# Fitting a nanobody to an S4 domain protein

How does a binder grip a surface where greasy side chains sit among charges of both signs? Covering a leucine or proline can favor binding, but burying a neighboring aspartate or arginine without a partner carries a cost. That is the problem posed by this site on an RNA-binding S4 domain-containing protein from Acetobacteraceae. All structures and binding effects here are computed, not measured.

The target sequence: MNKPTSQQEGPDEAQLDQLPDQLPEQRLDVWFYNARLAKTRALTAKLAGSGKVRLNGRRLTKAHAKVRPGDVLTFPAPGNSREAKVLVWRVRACVERRGPAKLAQRLYAALPPNPS

The starting nanobody: QVQLQESGGGLVQAGGSLRLSCAASGRTFGISKVGWFRKAPGKEREFVAAIQLIRGDTYYADSVKGRFAFSRDNAKNTVYLQMNSLKPEDTAVYYCVARVVVRTPRGGVTPIDYWGQGTQVTVSS

Here is the predicted structure of the unmutated complex.
Amino acid sequence: MNKPTSQQEGPDEAQLDQLPDQLPEQRLDVWFYNARLAKTRALTAKLAGSGKVRLNGRRLTKAHAKVRPGDVLTFPAPGNSREAKVLVWRVRACVERRGPAKLAQRLYAALPPNPS
Amino acid sequence: QVQLQESGGGLVQAGGSLRLSCAASGRTFGISKVGWFRKAPGKEREFVAAIQLIRGDTYYADSVKGRFAFSRDNAKNTVYLQMNSLKPEDTAVYYCVARVVVRTPRGGVTPIDYWGQGTQVTVSS
């Protein structure tokens, strides 16, 4: 019983709803796009389905895998980098659509690579 | 599941200030909003303020706007409510609430609200 009183209908609870909610889960390719890992959905789908992404230590085989806040992703850095660079990101949040870079940075926390 | 611990309540004279804290523990990664509600004897529970954690947007009840302000410490999973220019009418038990949006078994989504146990704020005249 975490509530202090019985549920009451009133404008105060509607005012809590005035702020947008986050999503409880999201397709990995969409999440990568919203986190601005790549510029297009096609590029993030290619990475998500590449077989090179691990979710909580398990190698993913399908681009449609879903992620949730708290999940840990390990994957190769995309783009023009020639160095073999592995990123380890913890998912902090899932949002409905791609936003500016400052919002995208809040969707994950970077962890040290190879935390053995 | 999320556990919340409020602190910072107490007795203060009118015109004074208090800072409430709401510290979250447990599975905190999915928290989307933190809010404050208050309950005074003989009155219905009322909304005080809320913050959306990812975007940083805030929303205040008209009765506290300009006097109360959020801040946060993301490293400690804690939000703060600075309460200035307190009035006797602010006397209440203050509860923090953390909202997590979860997927239902039927494929939809629903908010789940986790409530703290409350902290008493008493403003004497």

Numbering runs sequentially along each chain, without an antibody scheme. The nanobody meets the target through its framework and its binding loops, CDR1, CDR2 and CDR3. Each trial mutates the best design so far and is compared with it.

## CDR2 and the Leu103 patch

What does I31M+I54E do? Predicted affinity falls sharply. In CDR2, Ile54 rests against target Gln22, Ala93, Leu103 and Arg106, and its backbone hydrogen bonds to that arginine. Binder Ile31 only grazes target Gln22. The variant has no reliable modelled position, but glutamate plausibly fits poorly on this partly nonpolar patch, even with an arginine nearby.

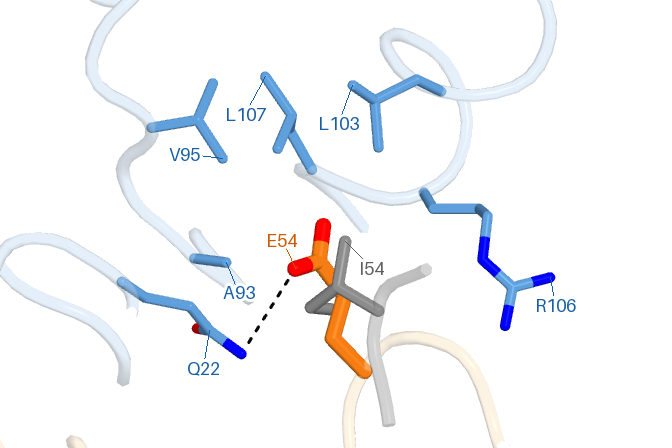
I54E is shown with the old side chain in gray, the new one in orange, and target residues including Ala93, Leu103 and Arg106 in blue. Dashes in these pictures mark polar contacts in a single prediction; the description keeps to bonds found in a majority of the models.

How does a neutral amide fare, in I54N+V109I? Predicted affinity falls, and the binding geometry becomes uncertain. Asparagine is close to isoleucine in size but offers target Ala93 and Leu103 a polar group. The CDR3 mutation, which enlarges a valine lying against target Pro24, could also contribute.

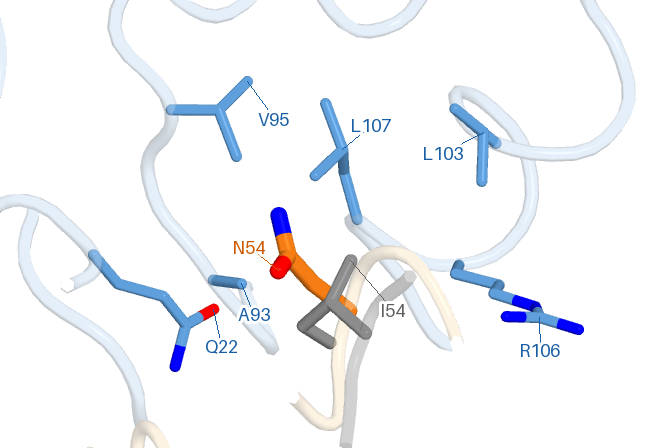
I54N appears beside target Gln22, Ala93, Leu103 and Arg106.

## The Pro69 loop, the acidic stretch and their neighbors

What comes of F29Y+R99K? Predicted affinity stays about the same, and the starting design is kept. In CDR1, Tyr29 covers target Pro69, Gly70 and Arg90 as phenylalanine does. In CDR3, Lys99 retains arginine's contact with target Leu16 and its salt bridge to Asp17. Both mutations preserve the local chemistry, although binder Glu46 loses a backbone hydrogen bond to target Asp12.

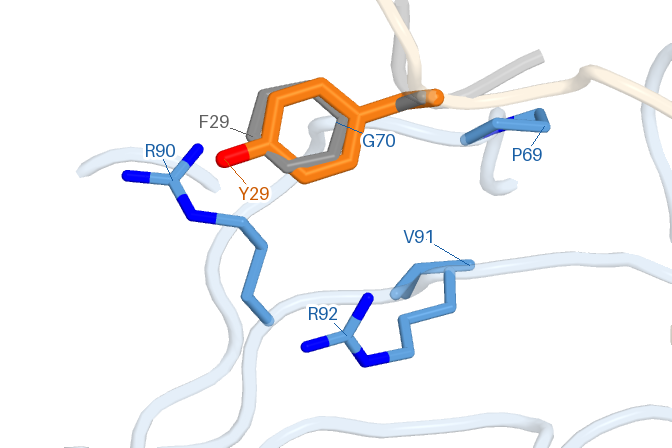
F29Y is shown with target Pro69, Gly70 and Arg90.

And K33Q+I54N? Predicted affinity falls steeply, leaving no dependable model of the complex. Binder Lys33 normally forms a salt bridge with target Asp21 and hydrogen bonds to the backbone of Leu16 and Leu19. Glutamine lacks the charge, which may explain why this pair fares worse than the earlier one containing I54N.

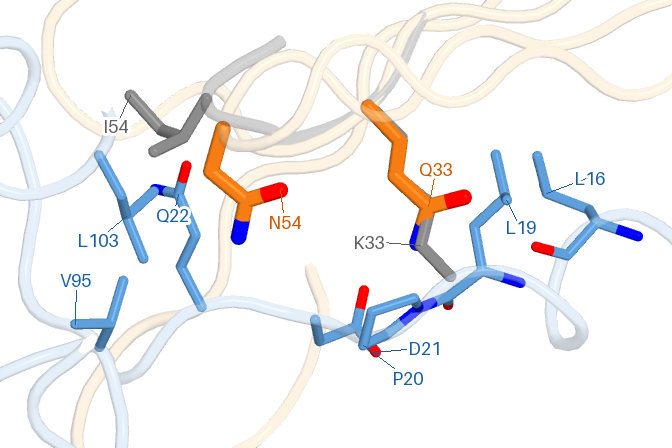
K33Q+I54N is overlaid on the earlier design's pose, near target Leu16, Leu19, Asp21 and Leu103.

Do serines suit the interface, in G30S+I54S? There is a large fall in predicted affinity. Binder Gly30 only brushes target Gln22 and Pro69, while replacing Ile54 removes much of the carbon surface facing target Ala93 and Leu103. Lost packing is a reasonable guess, though the new contacts cannot be assigned.

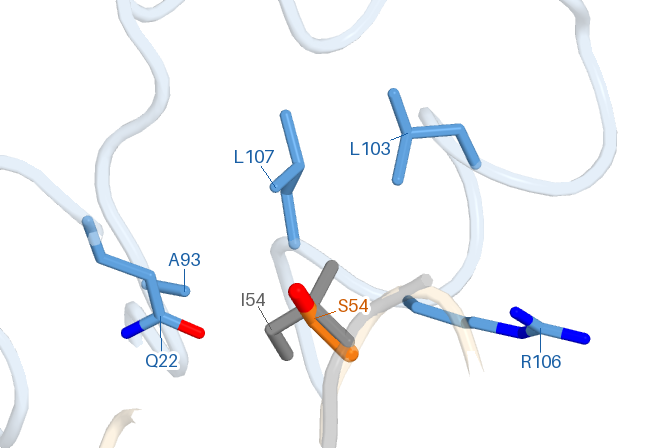
I54S is placed on the earlier design's pose, beside target Ala93, Leu103 and Arg106.

What happens when CDR3 takes R99Y+V101M? Predicted affinity falls a long way. Tyrosine cannot reproduce the salt bridge from binder Arg99 to target Asp17, and methionine lengthens a side chain that sits against target Asp21. With no trustworthy pose, either could be responsible.

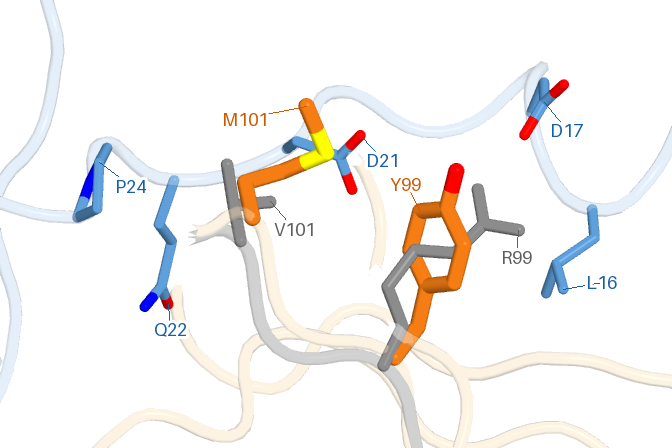
R99Y+V101M is superimposed on the earlier design's pose, with target Leu16, Asp17 and Asp21.

How does CDR1 respond to the charges of F29R+G30D? Predicted affinity falls, and the variant cannot be placed with confidence. Arginine replaces a ring that touches target Arg90, so repulsion is possible. Aspartate may also restrict a loop that glycine leaves flexible.

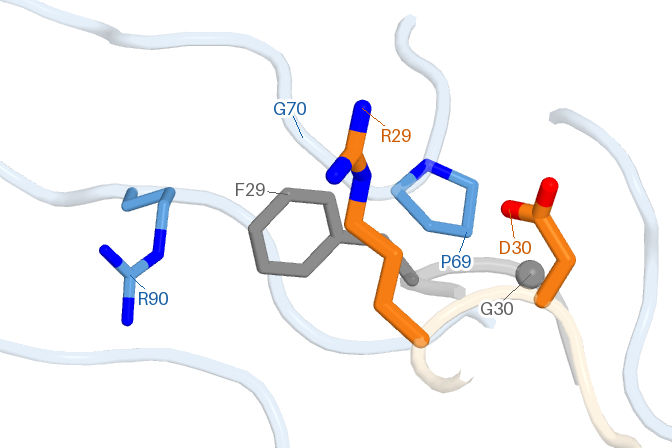
F29R+G30D is drawn with target Pro69, Gly70 and Arg90.

What about the opposite charge, in F29E+R55P? This also brings a fall in predicted affinity, with unresolved contacts. Glutamate might attract target Arg90, but it gives up the ring lying on Pro69 and Gly70. Proline could meanwhile distort CDR2, where the backbone of Arg55 hydrogen bonds to target Arg106.

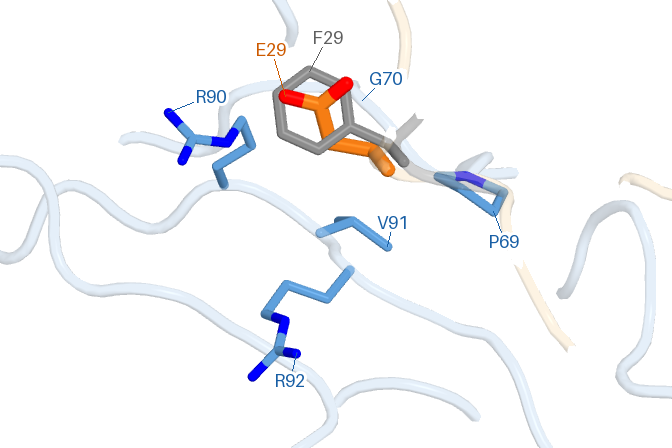
F29E appears near target Pro69, Gly70, Arg90 and Arg92.

Where does I54Q+R99K lead? Predicted affinity falls heavily, and no convincing pose emerges. Because R99K is tolerated alongside F29Y, suspicion rests on binder Gln54, another polar replacement for the isoleucine facing target Ala93 and Leu103. Neither mutation is tested alone, however.

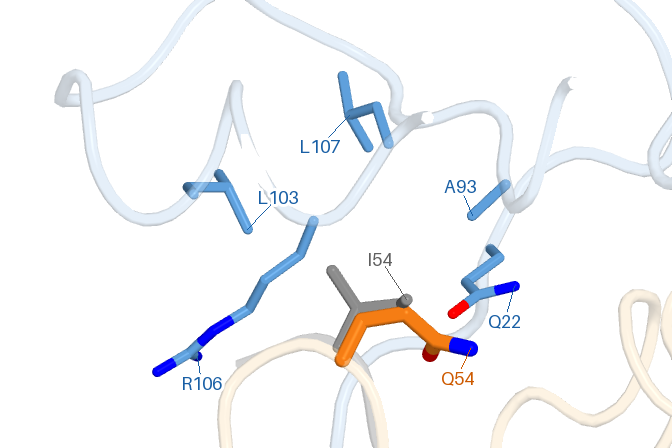
I54Q is laid over the earlier design's pose, near target Ala93, Leu103 and Arg106.

What is the effect of replacing aromatic rings, in F29M+Y59V? Predicted affinity is essentially unchanged, so the starting design remains the best so far. Binder Met29 keeps target Pro69 and Gly70 but loses Arg90, while Val59 trades target Gln15 and Gln18 for Leu19. New hydrogen bonds to target Asp21 and Gln22 may offset the losses, which again include the bond from binder Glu46 to target Asp12.

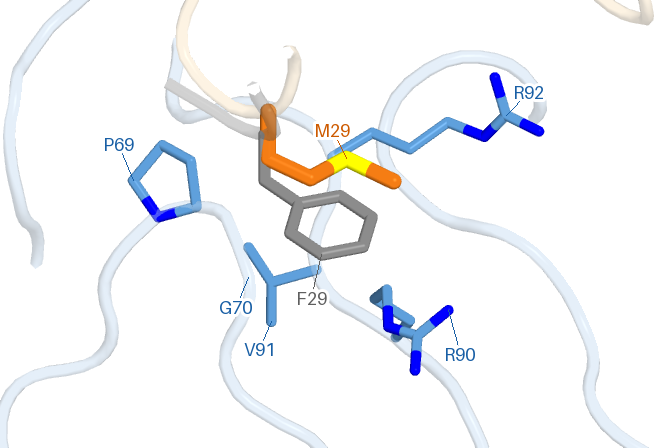
F29M is shown beside target Pro69, Gly70 and Arg90.

## The surface from Pro20 to Arg106

What follows from R55Y+V101Y? Predicted affinity rises sharply, making this the best design so far. Where binder Arg55 offers a backbone hydrogen bond to target Arg106, Tyr55 lies against target Pro20, Val95 and Leu103, a nonpolar surface well suited to a ring. Binder Tyr101 keeps valine's contact with target Asp21 and adds a hydrogen bond to it.

Nearby, binder Gln52 gains a hydrogen bond to the backbone of target Pro20, while framework Arg45 loses its salt bridge to target Glu13. Either tyrosine could drive the gain, and both are carried forward.

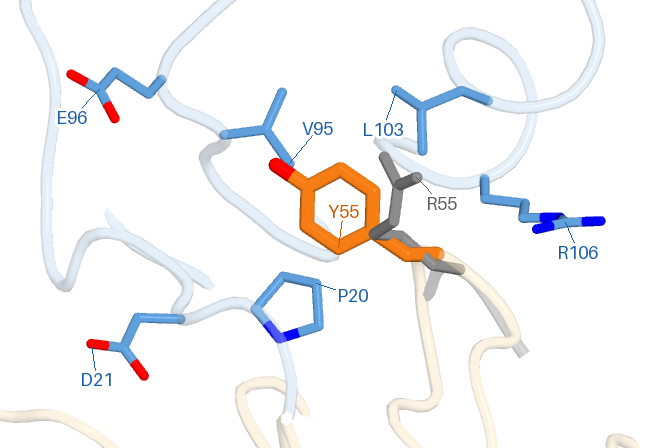
R55Y is drawn among target Pro20, Val95, Leu103 and Arg106.

How does F29W+G56E fare on this background? Predicted affinity rises, and both mutations join the best design so far. The broader ring of binder Trp29 keeps target Pro69, Gly70 and Arg90 and also reaches Arg92. Binder Glu56 forms a salt bridge with target Arg106, which glycine hardly touches. Both additions plausibly help. Binder Tyr101 also moves off target Asp21 and onto Gln22 and Pro24.

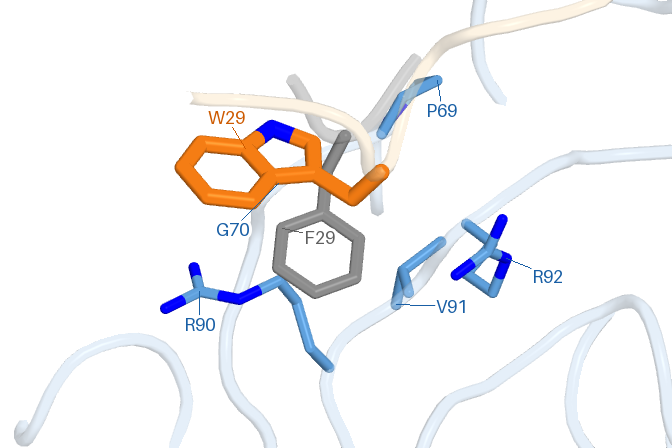
F29W appears with target Pro69, Gly70, Arg90 and Arg92.

## Around Leu16 and Leu19

What does S32P+I51T bring? A steep fall in predicted affinity, which the contacts do not readily explain. Binder Pro32 still meets target Gln22, and Thr51, like isoleucine, only skims target Leu19. CDR1 even gains backbone hydrogen bonds to target Arg92, while binder Tyr101 swings back to target Asp21. Strain within the nanobody is one possibility.

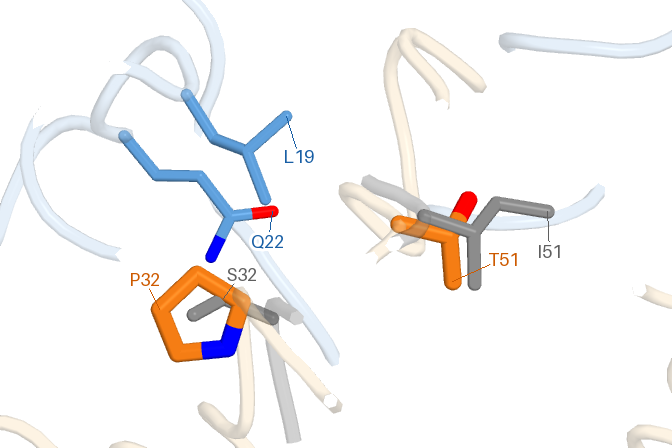
S32P+I51T is shown near target Leu19 and Gln22.

What about Y55L+R99H? Predicted affinity falls sharply, and the nanobody shifts on the target. Binder Leu55 makes no lasting contact where tyrosine covers target Pro20, Val95 and Leu103. Binder His99, shorter than arginine and usually neutral, loses the salt bridge to target Asp17 and a hydrogen bond to the backbone of Glu13. Either loss could matter.

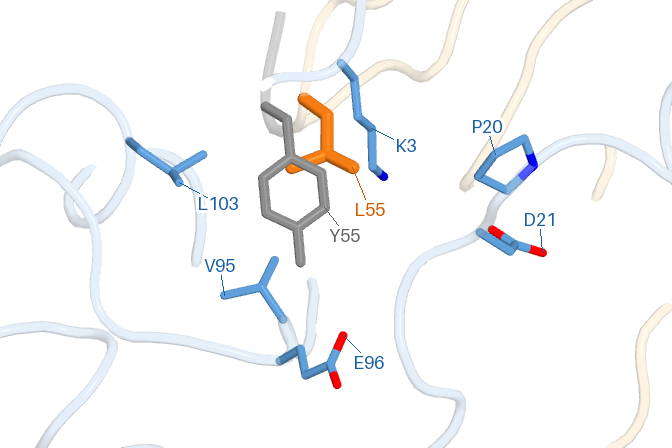
Y55L is drawn with target Pro20, Val95 and Leu103.

How do larger side chains fare, in G30L+G35Y? Predicted affinity falls by a wide margin, with no reliable bound arrangement. Binder Gly30 lies at the edge of target Pro69 and Arg92, and binder Gly35 just reaches target Leu16. Light contact need not mean spare room: the replacements may crowd the interface or disturb the nanobody's fold.

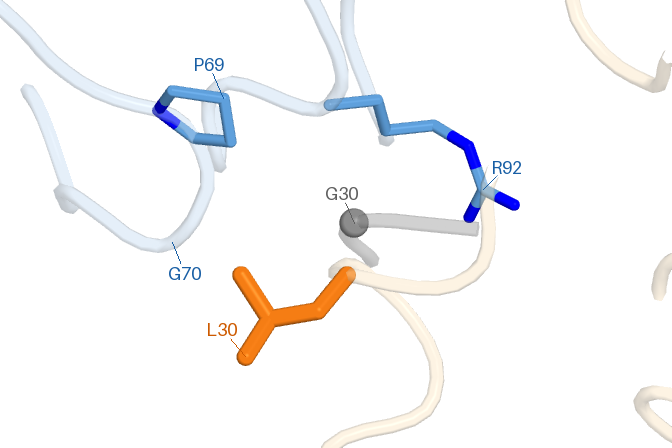
G30L appears beside target Pro69, Gly70 and Arg92.

## The whole interface

The best design overall carries F29W+R55Y+G56E+V101Y. Its predicted affinity is far above that of the start, and its interface is modelled with confidence.

Its sequence: QVQLQESGGGLVQAGGSLRLSCAASGRTWGISKVGWFRKAPGKEREFVAAIQLIYEDTYYADSVKGRFAFSRDNAKNTVYLQMNSLKPEDTAVYYCVARVYVRTPRGGVTPIDYWGQGTQVTVSS

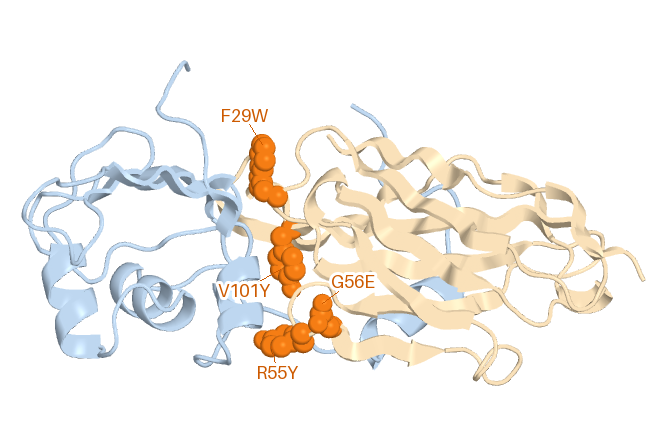
The final complex has the target in pale blue, the binder in pale orange, and the side chains of F29W+R55Y+G56E+V101Y as orange spheres.

What does this target want from a binder? Because the mutations come in pairs, preferences at single positions are inferences. In CDR2, the predictions favor nonpolar Ile54 against target Ala93 and Leu103, aromatic Tyr55 across target Pro20, Val95 and Leu103, and acidic Glu56 beside target Arg106.

Over target Pro69 and Gly70, they favor a large, mostly nonpolar side chain at binder position 29. Phenylalanine, tyrosine and methionine all appear compatible, and tryptophan reaches furthest. Along the acidic stretch, they favor positive charges at binder positions 33 and 99, paired with target Asp21 and Asp17. Binder Tyr101 adds both packing and a hydrogen bond around target Gln22.

The predictions argue against polar replacements at binder position 54, charges at 29, and loss of the positive charge at 33 or 99. Designs that put proline at 32 or 55, or replace the glycines at 30 or 35, also fare poorly. The favored binder covers the target's nonpolar patches, meets the charges beside them with opposite ones, and preserves the shape of its own loops.